The target is a cytochrome P460 domain-containing protein from Nannocystis.

Target sequence: MSTRRRAAIAALAALVPGVVPAGCEEPLQPVSEPPTLLAEAGDYTMWARPKNRAERQPVVAPHGGFVDIYINDVVVADQAMVLPEGLPAWSDEAMVVLAGYDAMEGGSLVQVAVMQKQAGVWAWEQYDGSSEEPRFSGRPDVCVGCHSAGEDFIRSFRLPDPPPEE

Starting minibinder: NFDPNNLTEEQELELQRLILKFAKEYREEYGSGDNDDDDVEAALREFLRERGIDADAFLAMYPIDMITRVVNASDEDFQRMVDQYQ

Structure prediction before any mutation:
């Protein structure tokens, strides 16, 4: 039995950090699992909040009853762009975390949803409460379907508009 | 009535307001808090049937655990949801 995977040969997968396709080679070393989006986010509660969504938001569905929304530095930088035609799409590595609670104040964490843009394509994870195992991961149809109505898949806030004329 | 794979923003808002209407009626009859998914789902399916809405399609978009959280919200928190979706 071989547990070795050092730099997976799965063609170009060896050029993508943290991903090792099954069955490409049998390396002599253990293959580490790629980090989850949640693990890459780390302590997302220290992140910025969207300006128009800086406080917990009551929502009916699908993301629990009361949500805190966090955005990483990539999203913050994108929102600060002042371009003549506005920003057409979110930048790669943009990341949004949505923490769902069962009450407006305090409450118990009932859901964590994470989305990240990876090389032009969005990926999602969703966790029940504080579980370490996602309920959904990758590009689940349920995530892609609802989020396709957003501006480049983000639904809770908009891409920057062109500046007003002055 | 609605295509769950192709909803407009207006249709989504209408469905969310329908969830609030259901939750308000359910809370008035059974109280808020501690309602479980099975009881809430049975009532929701009847509520949707009475309105000619495909319950399976509806629940594919709005899972029962999320609807039950709306039903179980405190009176103050539920009012915040209602106020936001006026």

Every structure here is predicted, and every binding outcome is computed from those structures rather than measured.

Binder V70, in helix 4, rests against target V60. What happens to binding on mutating V to W at position 70?

Predicted binding stays about the same, and the starting design remains the parent. W70 hydrogen-bonds to the backbone of target V60 and also reaches G64, G65 and F66, but the added contact brings no clear benefit.

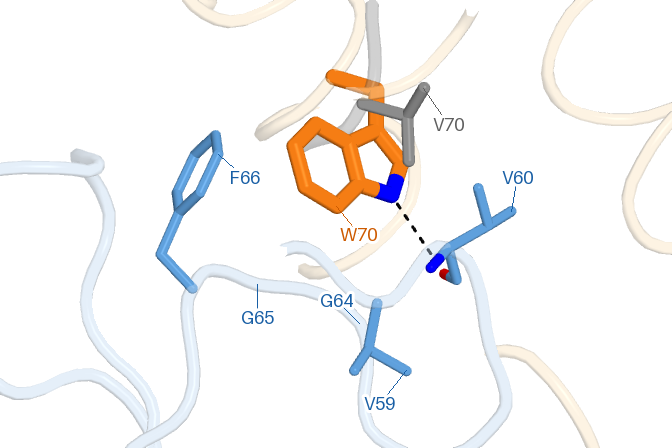
V to W at position 70, with the old side chain gray, the new one orange, and target V59, V60, G64, G65 and F66 blue. Dashes in these pictures mark polar contacts in a single prediction; the discussion ignores those that don't recur across predictions.

Binder E12, in helix 1, forms a salt bridge with target R155, and binder R69, in helix 4, touches target V110. Do E to K at position 12 and R to A at position 69 improve binding?

No, predicted binding is far worse, and both are dropped. The mutant cannot be placed reliably on the target. Lysine facing R155 would turn attraction into repulsion, and alanine would shed packing, so either could be responsible.

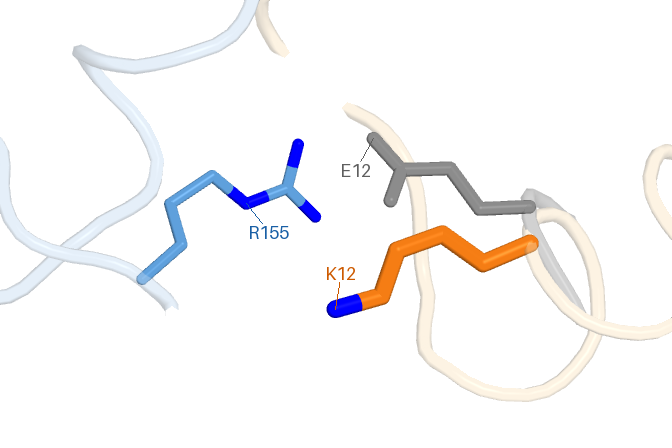
E to K at position 12, beside target R155.

Binder M61, in helix 3, only grazes target P62. Does a mutant with M to I at position 61 retain, exceed or fall short of the parent's binding?

It exceeds it in the prediction and becomes the parent. I61 just brushes target P62 and C146, so the contacts do little to explain the gain.

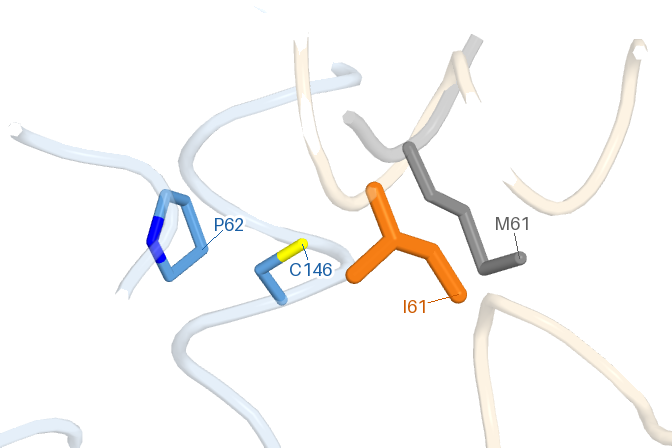
M to I at position 61, with target P62 and C146.

Binder R69 lies against target D102 and V110, while binder M81, in helix 5, covers target G65 and F66. What is the consequence of R to Y at position 69 with M to A at position 81?

Modelled binding is greatly reduced, so the parent stands. No dependable complex emerges. A rigid ring may fit poorly at 69, and alanine cannot reach as far as methionine, but this mutant does not separate the two effects.

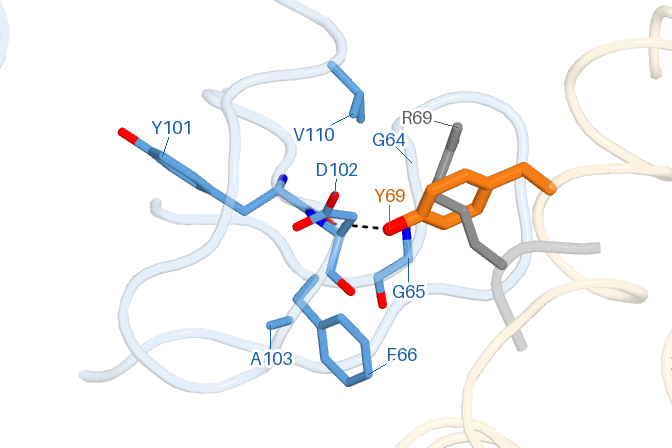
R to Y at position 69, among target residues including F66, D102 and V110.

Binder Y62, in a loop, contacts target P62, and binder Q84, in helix 5, skims target Q57 and P58. Is complex formation favored or disfavored by Y to L at position 62 and Q to D at position 84?

It is predicted to be disfavored, and neither is kept. L62 meets target A61 and P62, and D84 meets P58, but binder M66 loses target A61 and binder R80 loses target P58. The new packing may come at the neighbors' expense.

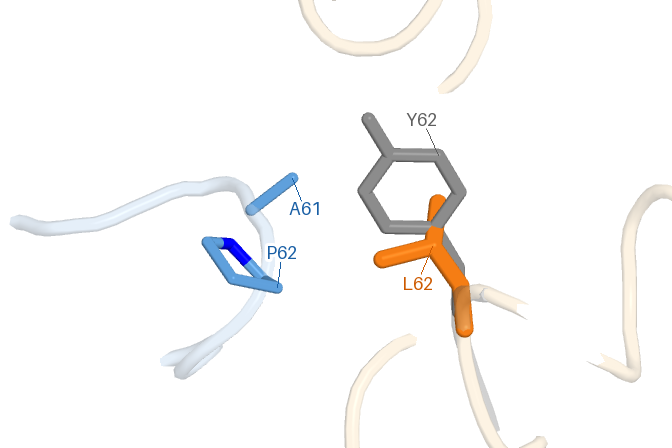
Y to L at position 62, near target A61 and P62, with the old binder superposed on the new pose.

Binder R69 still leans on target D102 and V110. What happens to binding with R to Y at position 69 alone?

Computed binding decreases sharply, and the parent is unchanged. No convincing bound arrangement is found, so tyrosine does this damage even with binder M81 intact. Its broad, stiff ring probably crowds a site that accommodates a flexible arginine.

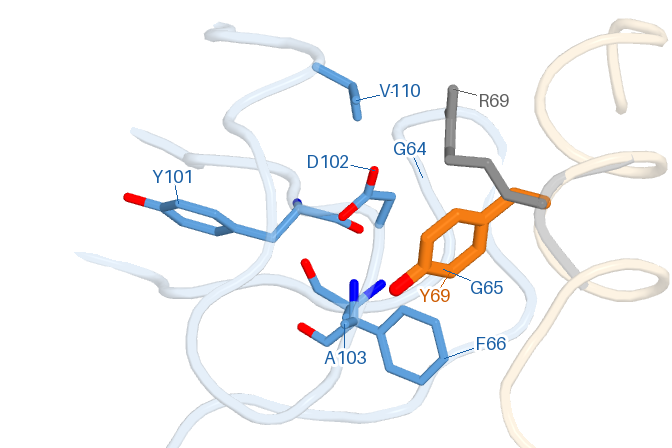
R to Y at position 69, overlaid on the parent's pose, with target residues including F66, D102 and V110.

Binder I19 and L20, in helix 1, both press on target V60. Do I to L at position 19 and L to F at position 20 improve binding?

No, they make predicted binding much worse and are discarded. The mutant's position on the target is uncertain. Both side chains remain hydrophobic, which suggests that shape around V60 matters at one or both positions.

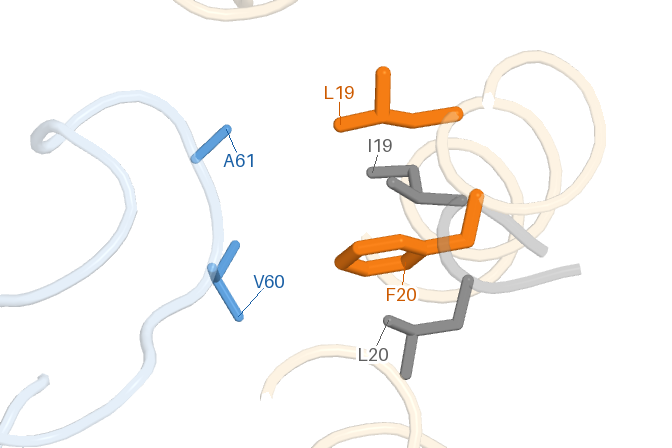
I to L at position 19 and L to F at position 20, with target V60 and A61.

In the current parent, binder Y62 touches target P62, and binder V70 makes no lasting target contact. With Y to F at position 62 and V to I at position 70, does the mutant retain, exceed or fall short of the parent's binding?

It is predicted to exceed it by a wide margin, and both mutations carry forward. I70 sits against target V60, which F62 only grazes. Isoleucine's extra carbon may fill a gap, and losing the tyrosine hydroxyl may suit these nonpolar surroundings, but neither can be credited alone.

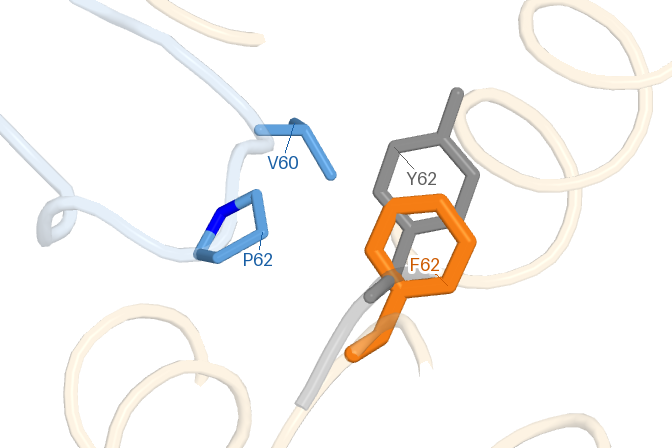
Y to F at position 62, with target V60 and P62.

Binder L15, in helix 1, has no consistent target contact, whereas binder I70 meets target V60. What is the consequence of L to D at position 15 with I to V at position 70?

Predicted binding is greatly reduced, and the parent is retained. The complex cannot be modelled with confidence. Valine may reopen the gap beside V60, while aspartate, charged and poor at forming helices, may unsettle the binder's own fold.

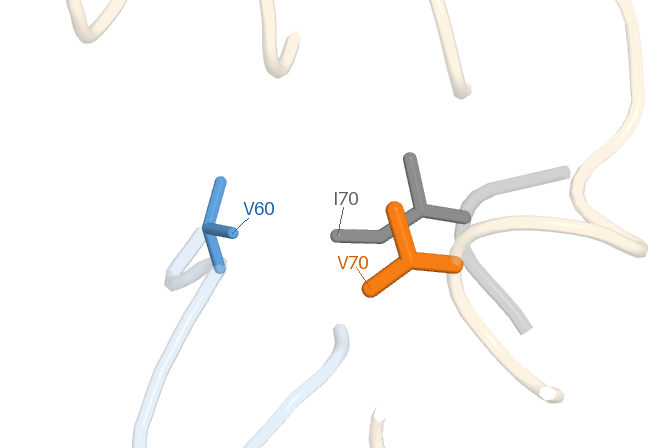
I to V at position 70, beside target V60.

Binder D77, in helix 5, lies against target F66 and M104 and hydrogen-bonds to the M104 backbone. Is complex formation favored or disfavored by D to E at position 77?

It is strongly disfavored in the prediction, so D77 stays. E77 keeps the same contacts, but binder A73 loses target F66 and binder M81 loses target V60. The longer side chain may preserve its hydrogen bond only by nudging nearby residues away from the target.

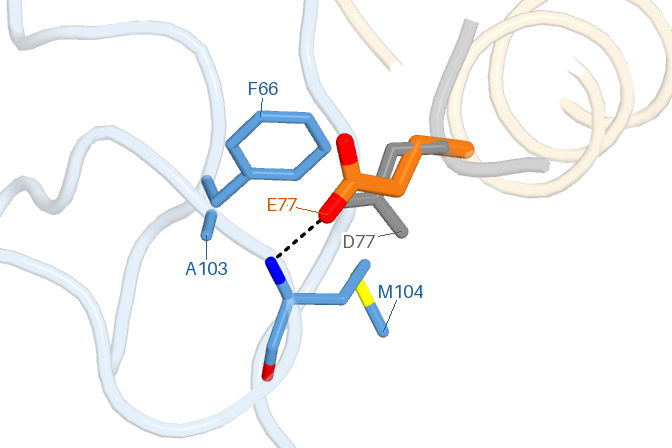
D to E at position 77, with target F66, A103 and M104.

Binder R69 contacts target D102 and V110, and binder A73, in a loop, touches target F66. What happens to binding with R to L at position 69 and A to L at position 73?

Predicted binding increases, and this mutant becomes the parent. The leucines keep the same partners, binder Q16 gains a hydrogen bond to the backbone of target A61, and binder F62 settles against target A61 and P62. Leucine may suit V110 without tyrosine's bulk and cover F66 better than alanine, though the separate contributions are unknown.

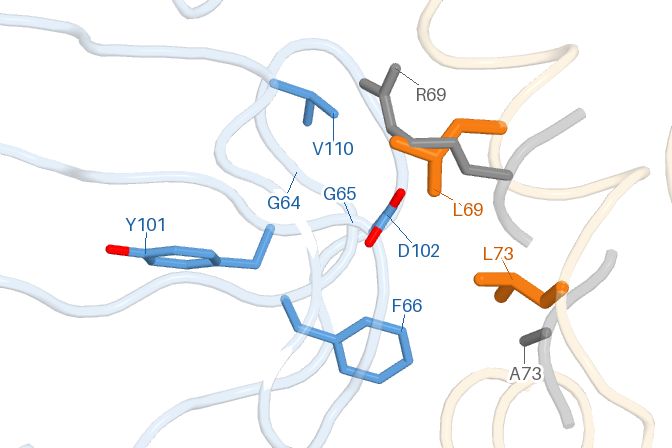
R to L at position 69 and A to L at position 73, with target residues including F66, D102 and V110.

Binder I61 lightly brushes target P62 and V142, and binder R80, in helix 5, rests on target M104. Do I to Y at position 61 and R to I at position 80 improve binding?

No, the computed effect is roughly neutral, and neither is adopted. Y61 reaches target C146, while I80 touches target P58 as well as M104. These contacts may be too peripheral to add much.

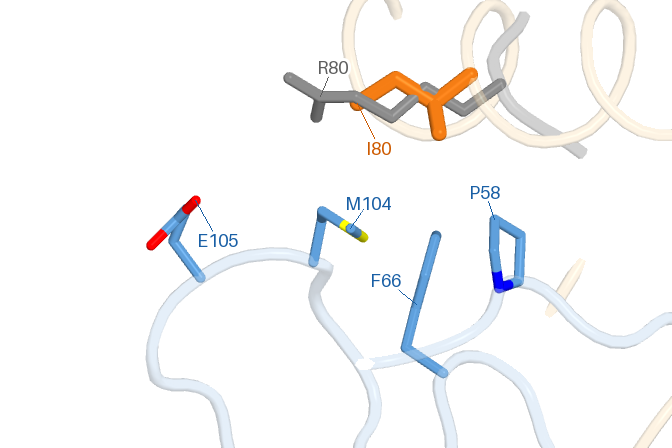
R to I at position 80, with target P58, F66, M104 and E105.

Binder A60, in helix 3, scarcely reaches target V142, while binder M81 spans target P58, V59, V60, G65 and F66. Does a mutant with A to Y at position 60 and M to I at position 81 retain, exceed or fall short of the parent's binding?

It roughly retains it in the prediction, leaving the parent in place. Binder Y60 lies against target V142, and I81 keeps methionine's partners except V60. Another sizeable hydrophobic residue seems able to serve at 81, unless the tyrosine masks a cost.

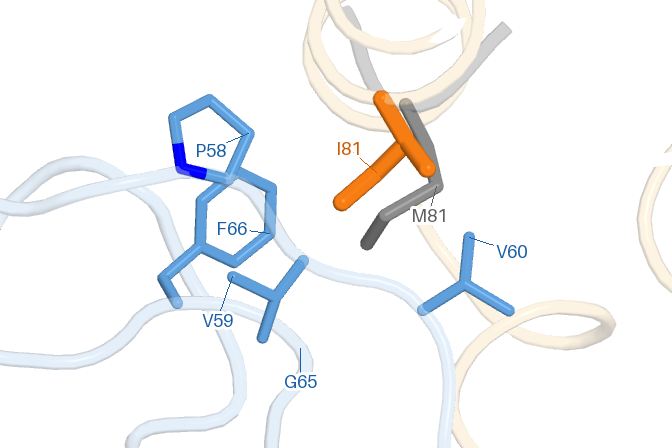
M to I at position 81, with target P58, V59, V60, G65 and F66.

Binder F62 sits against target A61 and P62, and binder M81 still covers its patch around target V60 and F66. What is the consequence of F to Y at position 62 with M to A at position 81?

Modelled binding is much reduced, and both are rejected. Y62 keeps the ring's contacts, but A81 merely grazes target P58. Lost hydrophobic packing at 81 is a likely cause, although the restored hydroxyl at 62 may contribute.

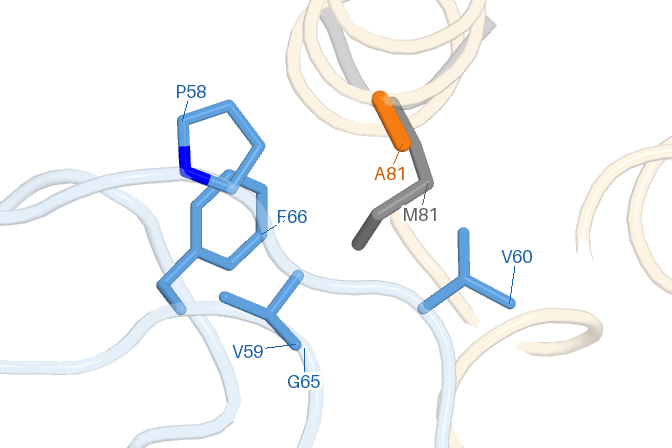
M to A at position 81, with target P58, V59, V60, G65 and F66.

Binder F62 touches target A61 and P62, and binder M66, in helix 4, touches target A61 and G64. Is complex formation favored or disfavored by F to W at position 62 and M to F at position 66?

It is predicted to be disfavored, and the parent is kept. W62 hydrogen-bonds to the backbone of target V60, and the binder's new F66 contacts target V60, A61 and P62. However, binder Q16 loses its hydrogen bond to target A61, and binder P63 leaves target P62. Two larger side chains may crowd this target loop.

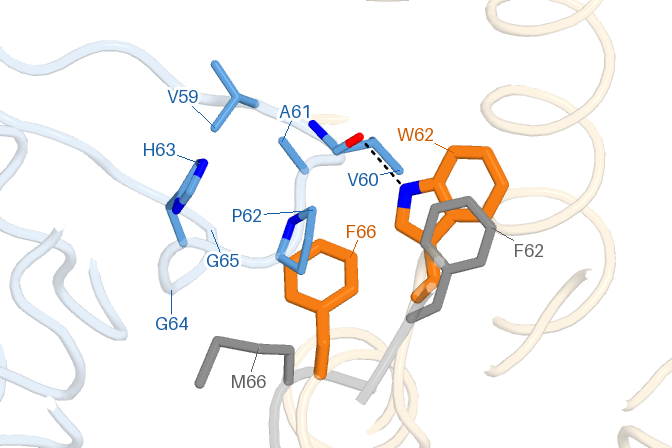
F to W at position 62 and M to F at position 66, along target V59 to G65.

The best design overall combines M to I at position 61, Y to F at position 62, R to L at position 69, V to I at position 70 and A to L at position 73. It has a confidently modelled interface and is predicted to bind far better than the start.

Final sequence: NFDPNNLTEEQELELQRLILKFAKEYREEYGSGDNDDDDVEAALREFLRERGIDADAFLAIFPIDMITLIVNLSDEDFQRMVDQYQ

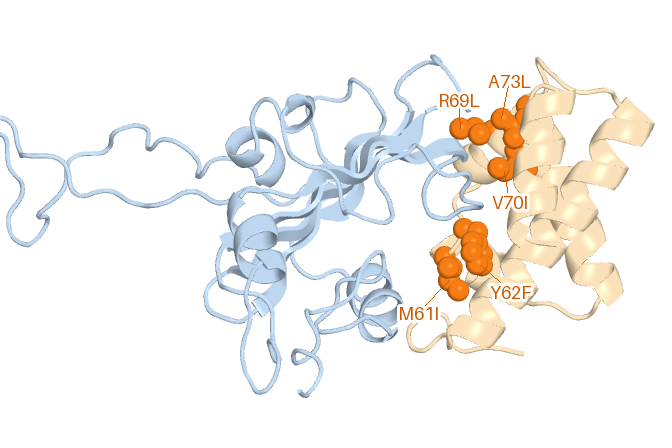
The final complex, with the target pale blue, the binder pale orange and side chains that differ from the start as orange spheres.

The predictions favor a closely fitted hydrophobic surface around the target's P58 to G64 loop and nearby F66. On the binder, that means aliphatic I19, L20 and I70 around target V60, with F62 and flexible M66 against target A61. It also means leucines at 69 and 73, facing target V110 and F66, and a substantial nonpolar side chain, M or perhaps I, at 81. Most of these preferences rest on paired mutations.

Among polar residues, the predictions favor a short aspartate at binder position 77, bonded to the backbone of target M104. The best model also pairs binder E12 and D65 with target R155 and R135, and bonds binder Q16 and Y85 to the backbone of the target loop. The clearest things to avoid are tyrosine at 69 and glutamate at 77. Paired mutants also caution against a positive charge at 12, aspartate at 15, reshaping 19 and 20, alanine at 81, and enlarging 62 and 66 together.